The target was an HTH hxlR-type domain-containing protein from Actinomycetes.

Target sequence: MTRSTAANAQVIDSSGCEAAGGIMSFVSQRWTSAIMLAGARGARHFSEYRRMVGGISPRMLSVRLTELEQHGLVHREVVPSMPVQVRYQLTERGLSLLSAVDAITRWTHEPS

Starting nanobody binder, numbered sequentially along its chain: QVQLQESGGGLVQPGGSLRLSCAASGDGFTFYRVGWYRQAPGHQRELVAVKYGDIYTFYTESVKGRFTISRDNARKMVYLQMNSLKPEDTAVYYCNADVRLLGYPRIRFEDYWGQGTQVTVSS

Co-folded model of the target and the binder:
Amino acid sequence: MTRSTAANAQVIDSSGCEAAGGIMSFVSQRWTSAIMLAGARGARHFSEYRRMVGGISPRMLSVRLTELEQHGLVHREVVPSMPVQVRYQLTERGLSLLSAVDAITRWTHEPS
Amino acid sequence: QVQLQESGGGLVQPGGSLRLSCAASGDGFTFYRVGWYRQAPGHQRELVAVKYGDIYTFYTESVKGRFTISRDNARKMVYLQMNSLKPEDTAVYYCNADVRLLGYPRIRFEDYWGQGTQVTVSS
């Protein structure tokens, strides 16, 4: 790490809070975090995500994977194999975000 | 091409420990995701642990606190330290690696599996 994102606070600017609110709102949408967890736990192809994320429709899964890709959290790859495959893998940014979500989840479940 | 070879399996008493190793041979790749899966007779292969560099590590609930996945990038090795082994840990353990291939104009990944190593926990 050569730079901390928290190093140089002078005036607290609401734009940083609004950006964080946007991604937190997206991750809180139904299915989004479950899809990210499935990816982290080995899902690669569409059918694997469907199996691991119980109750999601193919249409909704397609929508969420597209949104995850647009946010840079998932990378979509066409693999030139036999047969040709499409893979969805978490990016490093997606994995880092998932790690933060896991921390929040642990915090909510810890006894006080 | 990349080949994965597991070692370190065997027979052990309940409460014992084993360390599984997985050696990756070949060149032209870097690790993206490394993992251990296991399959007991009559069951589907299940995820035990997965590690993405130093960013994310996951363990299935039944092994948390007992198993530790680690890697040595310089030696292209993946490990699974298994402590406090129970009879229900008996399975064939498979090393899995999803690698980023070098020398391609765009990002390309390939998935590889080892042949498996038997772990048997019985008194």
């Amino acid at each position: 790490m050569t730079r901390s994102t928290a190093a140089n606070a002078q005036v607290i600017d609401s734009s940083g809070c609004e950006a964080a609110g946007g991604i937190m709102s997206f991750v809180s949408q139904r299915w989004t975090s479950a899809i990210m967890l499935a990816g982290a736990r080995g899902a690669r192809h569409f059918s694997e995500y469907r199996r691991m994320v119980g109750g999601i429709s193919p249409r909704m899964l397609s929508v969420r994977l597209t949104e995850l890709e647009q946010h840079g959290l998932v990378h979509r790859e066409v693999v030139p194999s036999m047969p040709v495959q499409v893979r969805y893998q978490l990016t490093e940014r997606g994995l880092s975000l998932l790690s933060a979500v896991d921390a929040i989840t642990r915090w909510t479940h810890e006894p006080s | 091409q990349v080949q994965l070879q597991e070692s370190g399996g065997g027979l052990v008493q309940p409460g014992g420990s084993l360390r599984l190793s997985c050696a990756a041979s070949g060149d032209g790749f870097t690790f993206y995701r490394v993992g251990w899966y296991r399959q007991a007779p009559g069951h589907q292969r299940e995820l035990v642990a997965v590690k993405y560099g130093d960013i994310y590590t996951f363990y299935t609930e039944s092994v948390k606190g007992r198993f530790t996945i680690s890697r040595d990038n310089a030696r292209k090795m993946v490990y699974l330290q298994m402590n406090s082994l129970k009879p229900e840990d008996t399975a064939v353990y498979y090393c899995n690696a999803d690698v980023r291939l070098l020398g391609y104009p765009r990002i390309r990944f390939e998935d590889y599996w080892g042949q498996g190593t038997q772990v048997t926990v019985s008194s």

Every structure and outcome here came from computer prediction rather than measurement.

With Ile55Lys/Tyr56Leu introduced into CDR2, predicted affinity fell sharply from that of the template (the best design so far, here the starting one). Ile55 had packed against the target's Glu92 and Leu95, its backbone hydrogen-bonding to Ser99. Tyr56 had lain on the target's Ala40, Leu95 and Leu98 and hydrogen-bonded to Asp102. The mutant could not be placed reliably. Adding a charge and removing a ring probably both suited this largely nonpolar patch poorly.

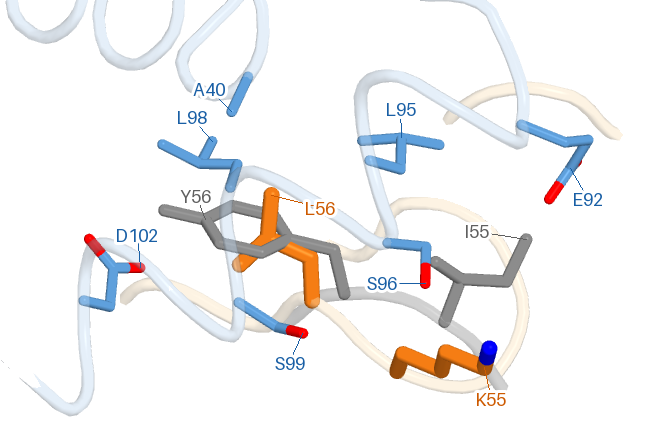
Ile55Lys/Tyr56Leu near the target's Ala40, Glu92, Leu95 and Leu98, with old side chains gray, new ones orange and target residues blue. The close-ups each come from a single predicted structure, whose polar contacts are dashed; the text goes by what most predictions agree on, which may be fewer bonds.

The Tyr56Phe/Arg108Val mutant was predicted to grip the target less tightly. Phenylalanine kept the ring but lacked the hydroxyl that had reached the target's Asp102, while Arg108, in CDR3, had only grazed the target's Glu77 and Pro80. No dependable binding arrangement emerged, and the two effects could not be separated.

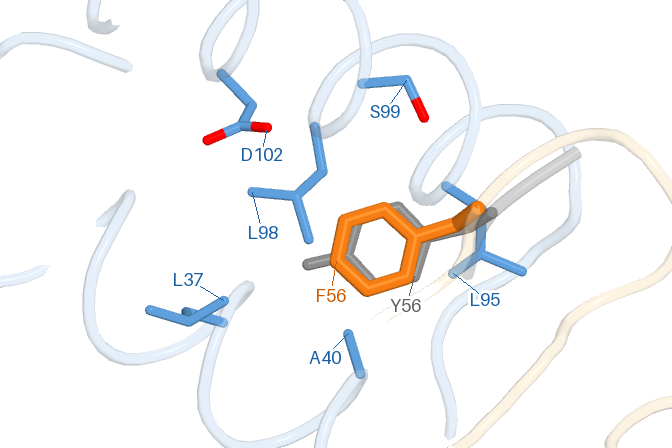
Tyr56Phe beside the target's Ala40, Leu95, Leu98 and Asp102.

Tyr32Leu/Tyr56Phe was expected to weaken binding greatly. Tyr32, in CDR1, had hydrogen-bonded to the backbone of the target's Leu90, which a leucine side chain cannot do. Losing two tyrosine hydroxyls may explain why this mutant found no settled position.

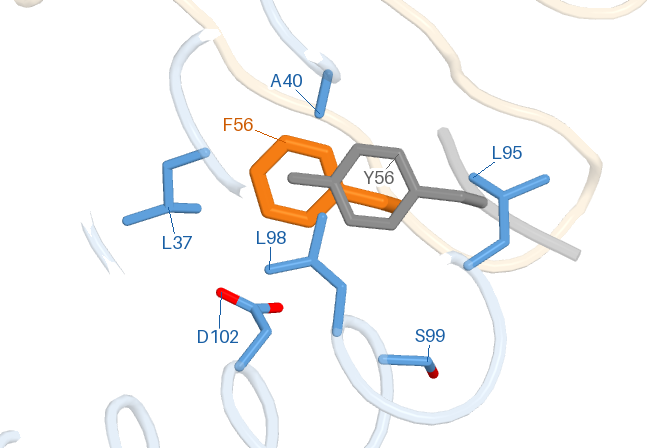
Tyr56Phe with the target's Leu37, Ala40, Leu95 and Asp102.

Compared with the template, Ile55Lys alone was predicted to bind far worse. Its placement was again uncertain, so this mutation was enough to disrupt the modelled interface. Lysine might have paired with the target's Glu92, but compact nonpolar packing against Leu95 apparently mattered more.

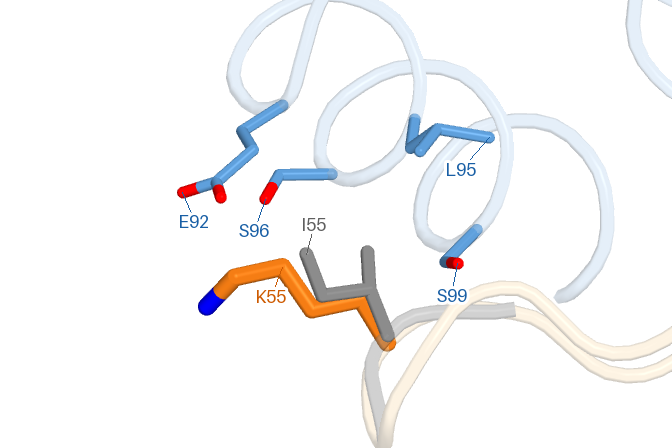
Ile55Lys among the target's Glu92, Leu95, Ser96 and Ser99.

Given Ile55Met/Arg108Pro, computed binding dropped steeply, with no trustworthy model of the complex. Methionine is nonpolar but lacks isoleucine's branched shape, and proline could have bent CDR3 near the target's Glu77. Either might have been responsible.

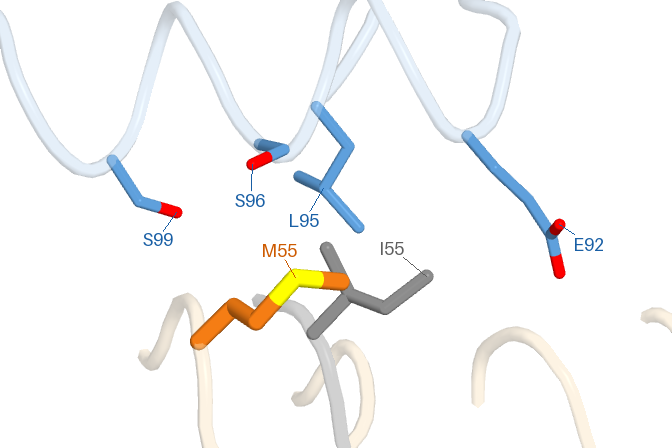
Ile55Met facing the target's Glu92, Leu95, Ser96 and Ser99.

Tyr52Phe/Phe109Arg left the binder's predicted hold looser. In CDR2, Phe52 still packed on the target's Ala40 and Leu95, and now Leu90, but lost tyrosine's hydrogen bonds to the backbone of Gly39 and Ala40. In CDR3, Phe109 had made a backbone hydrogen bond to the target's Glu77, whereas Arg109 merely brushed the like-charged Arg87. The binder's Ile55 lost the target's Glu92 and Ser99, and Tyr56 traded packing on Leu98 for a hydrogen bond to Arg41. Neither mutation could be singled out.

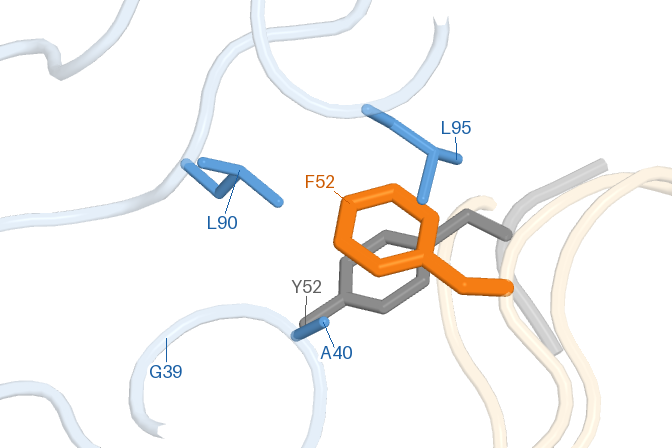
Tyr52Phe next to the target's Gly39, Ala40, Leu90 and Leu95.

With Asn96Arg introduced into CDR3, predicted affinity fell a long way. Asn96 had made no consistent target contact, and the mutant could not be positioned with confidence, so contacts offered no explanation. Possibly the long, positive side chain was crowded or repelled by the target's nearby Arg44.

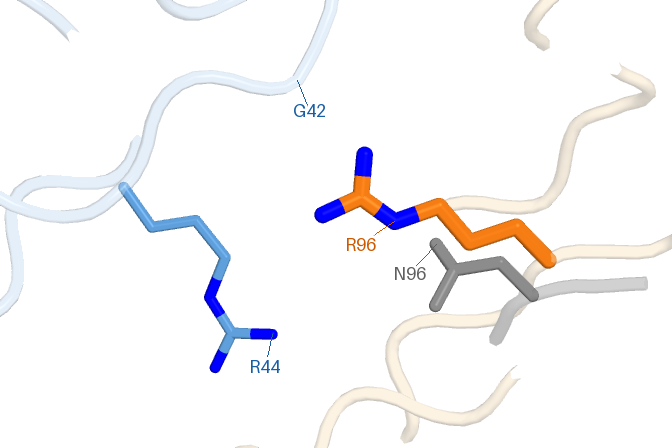
Asn96Arg near the target's Gly42 and Arg44.

The Phe58Trp mutant was predicted to grip more tightly and became the template. Both rings at this CDR2 position packed on the target's Arg41, but tryptophan's broader, electron-rich face probably made a better partner for the flat, positive end of arginine. The binder's Tyr56 lost its hydrogen bond to the target's Asp102, suggesting that bond was dispensable.

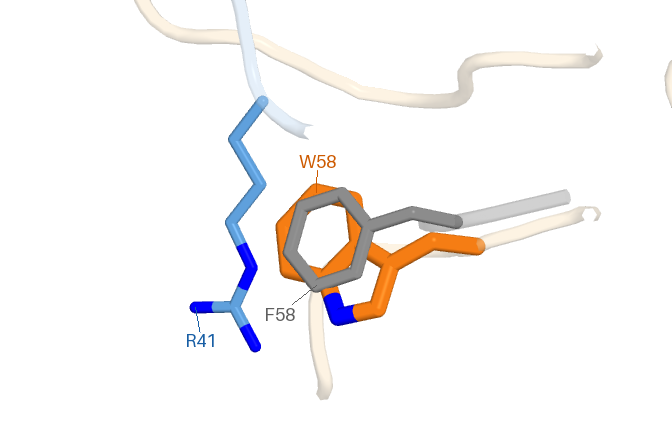
Phe58Trp against the target's Arg41.

Tyr56Arg was expected to weaken binding severely. In the template, Tyr56 covered the target's Ala40, Leu95, Leu98 and Ser99, while the mutant had no convincing placement. A flexible, charged side chain was presumably a poor cover for this surface, even with the target's Asp102 nearby.

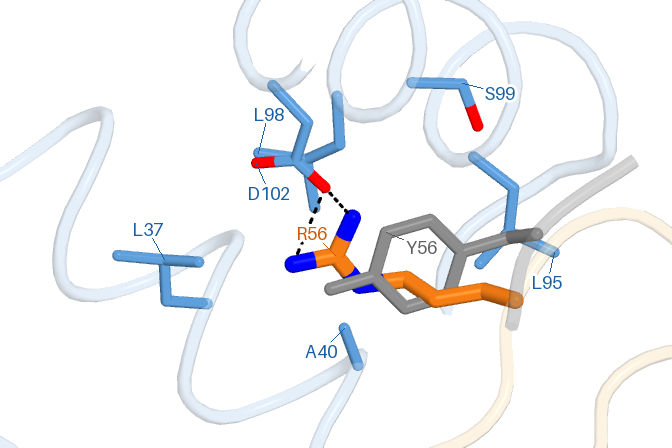
Tyr56Arg by the target's Ala40, Leu95, Leu98 and Asp102.

Against the template, Arg33Met/Tyr52Val was computed to bind far worse. Methionine removed a CDR1 charge that had sat close to the target's like-charged Arg44. Valine removed the ring that packed on the target's Ala40 and Leu95, along with its hydrogen bonds to the Gly39 and Ala40 backbone. With no reliable complex to inspect, the cause remained open.

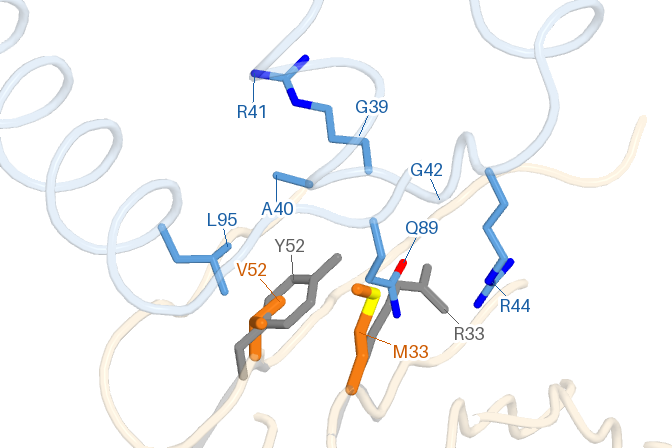
Arg33Met/Tyr52Val laid onto the template's pose, with the target's Gly39, Ala40, Arg44 and Leu95.

Given Ile107Leu, in CDR3, predicted binding stayed about level. Isoleucine had only skimmed the target's His75 and Glu77, and leucine settled against His75. This exchange of similar nonpolar side chains brought no clear benefit and was not kept.

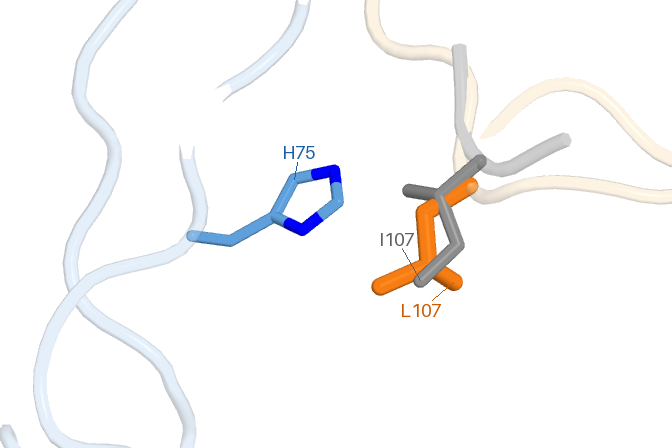
Ile107Leu beside the target's His75.

Phe109Gln loosened the predicted hold. In this template, Phe109 packed on the target's Gln89 and made a backbone hydrogen bond to Arg87. Gln109 did neither and only grazed the target's Arg44. The ring may have helped seat CDR3 against the target's strands, which would also fit the earlier mutant containing Arg109.

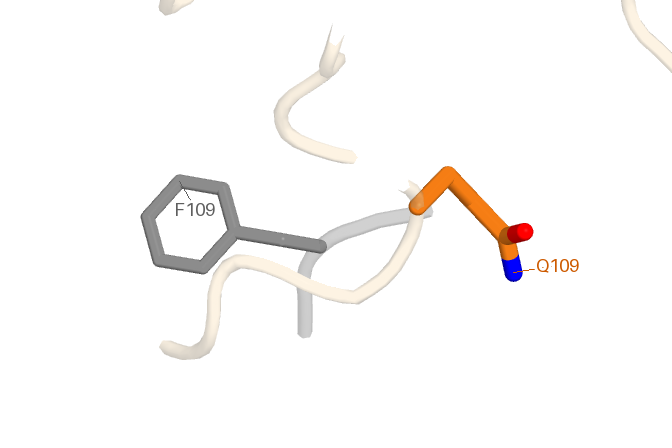
Phe109Gln, with the old binder laid onto the new pose and no target residue close enough to draw.

With Asp98Tyr introduced into CDR3, predicted affinity fell. Asp98 had formed salt bridges with the target's Arg44 and Arg87 and a hydrogen bond with Gln89. Tyrosine packed on Arg44 and hydrogen-bonded to the other two, while the binder's Tyr32 lost its packing on Gln89. Touching the same residues apparently could not replace a negative charge between two arginines.

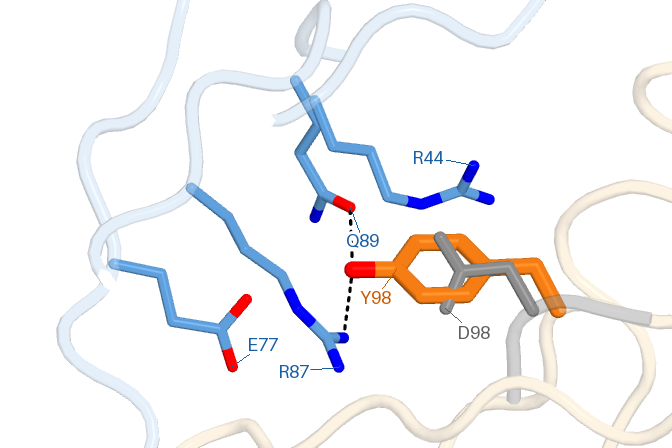
Asp98Tyr among the target's Arg44, Glu77, Arg87 and Gln89.

The Tyr52Ala mutant was predicted to grip more tightly and became the template. Alanine gave up the contacts with the target's Gly39 and Ala40, keeping only Leu95. The binder's Ile55 also lost the target's Glu92 and Ser99, and Phe109 lost its backbone bond to Arg87. However, the binder's Tyr32 now packed on the target's Glu92 and Leu95 and hydrogen-bonded to the Glu92 backbone. Removing one ring seemingly let another settle against this helix. Phenylalanine and valine, both tried only alongside other mutations, may have been too bulky to allow that.

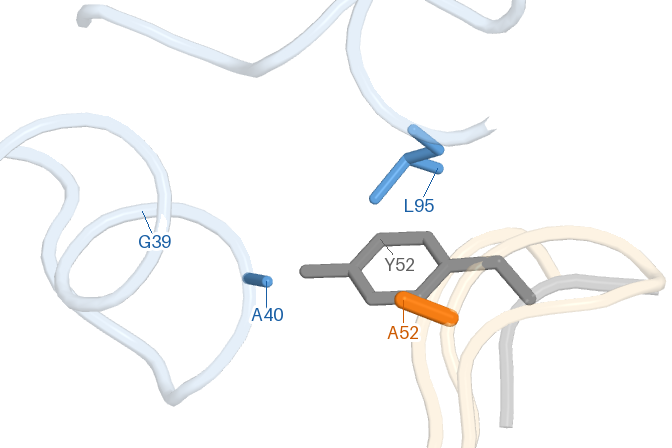
Tyr52Ala near the target's Gly39, Ala40 and Leu95.

Ile107Pro was expected to leave binding essentially unchanged and was not adopted. Proline kept the packing on the target's His75 but not the backbone hydrogen bond that Ile107 had by now formed with it. The binder's Arg33 also lost a hydrogen bond to the backbone of the target's Gly42. Neither loss seemed to matter much.

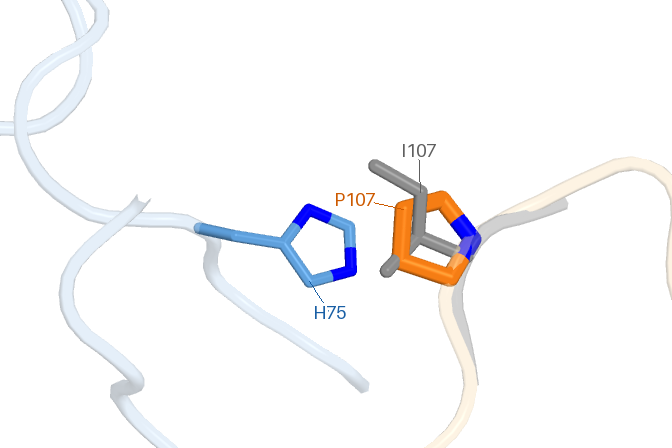
Ile107Pro against the target's His75.

Relative to the template, Ile107Pro/Glu110Arg was predicted to bind better, and both mutations were carried forward. In CDR3, Glu110 had hardly reached the target's Arg87, whereas Arg110 formed a salt bridge with Glu77 and packed on Val79. Pro107 kept both the packing and the backbone bond to the target's His75, and Phe109 regained its backbone bond to Arg87. Since proline alone had been neutral, the charge reversal probably supplied the gain, although it was never tried without proline.

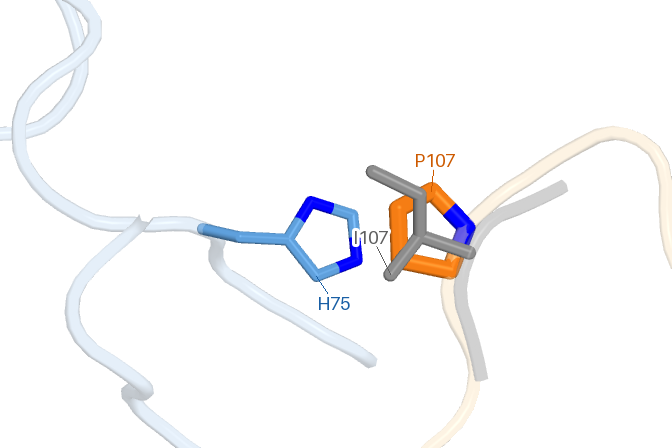
Ile107Pro alongside the target's His75.

Given Trp58Ala, computed binding dropped. Tryptophan had packed on the target's Arg41, which alanine scarcely reached. Together with Phe58Trp, this suggested that a broad ring was valuable here.

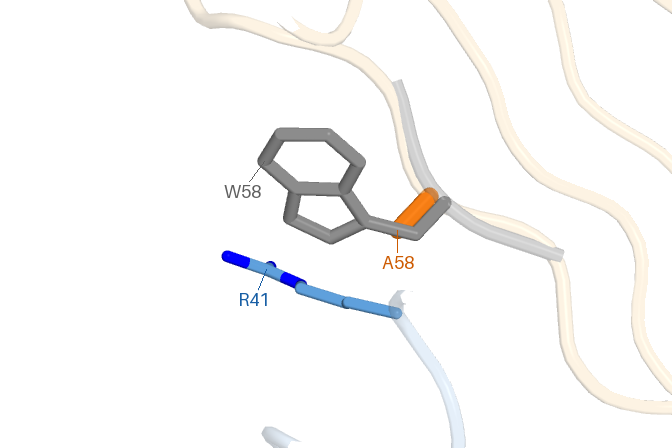
Trp58Ala facing the target's Arg41.

Arg106Glu left the predicted hold much as it was and was not kept. Neither side chain at this CDR3 position made lasting contact with the target, which probably explains why reversing the charge mattered so little. The binder's Phe109 lost its packing on the target's His75 at no evident cost.

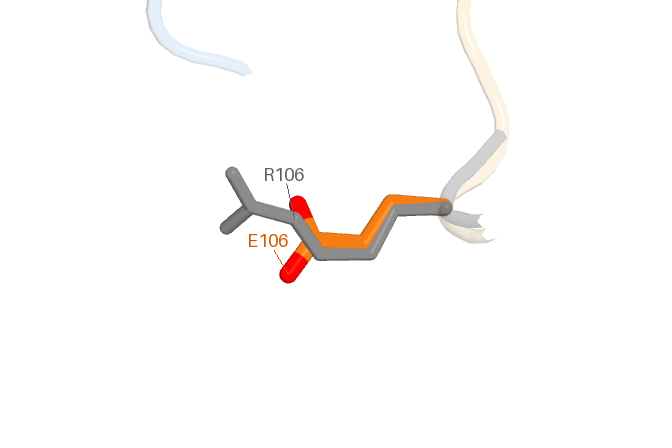
Arg106Glu, with no target residue close enough to draw.

The best design overall carried Tyr52Ala/Phe58Trp/Ile107Pro/Glu110Arg. It was predicted to bind far better than the starting nanobody, with a confidently modelled interface.

Final sequence: QVQLQESGGGLVQPGGSLRLSCAASGDGFTFYRVGWYRQAPGHQRELVAVKAGDIYTWYTESVKGRFTISRDNARKMVYLQMNSLKPEDTAVYYCNADVRLLGYPRPRFRDYWGQGTQVTVSS

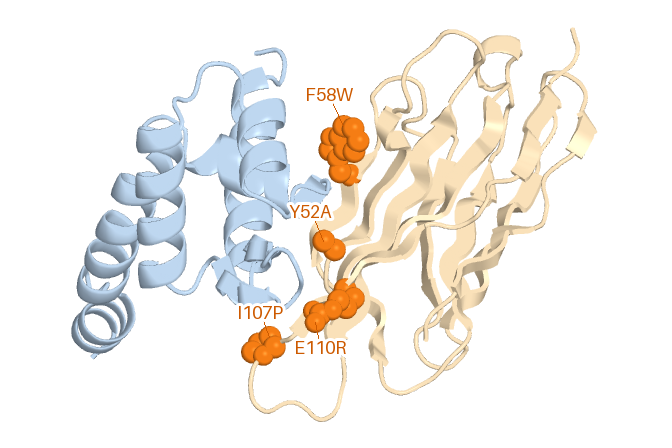
The whole final complex, with the target pale blue, the binder pale orange and side chains that differ from the start as orange spheres.

The predictions favored a binder that covered the target's helices with rings and nonpolar side chains. Tyr56 lay on the target's Ala40 and Leu98, Trp58 on Arg41, and Tyr32 on Glu92 and Leu95, also hydrogen-bonding to the target's backbone. Position 55 did best with the original isoleucine, and position 52 with a small alanine that apparently made room for Tyr32.

Along the target's strands and the Arg44 loop, the predictions favored matched charges in CDR3. Asp98 paired with the target's Arg44 and Arg87, as did the untested Asp111, and Arg110 paired with Glu77. Phe109 supplied a ring against the target's His75 and Gln89, with backbone hydrogen bonds to Glu77 and Arg87. Asn96 ended up hydrogen-bonded to the target's Arg44, while position 107 accepted several nonpolar residues and position 106 either charge.

The predictions argued against long, positive side chains at binder positions 55, 56 and 96, against removing the rings at 58 and 109, and against giving up the negative charge at 98.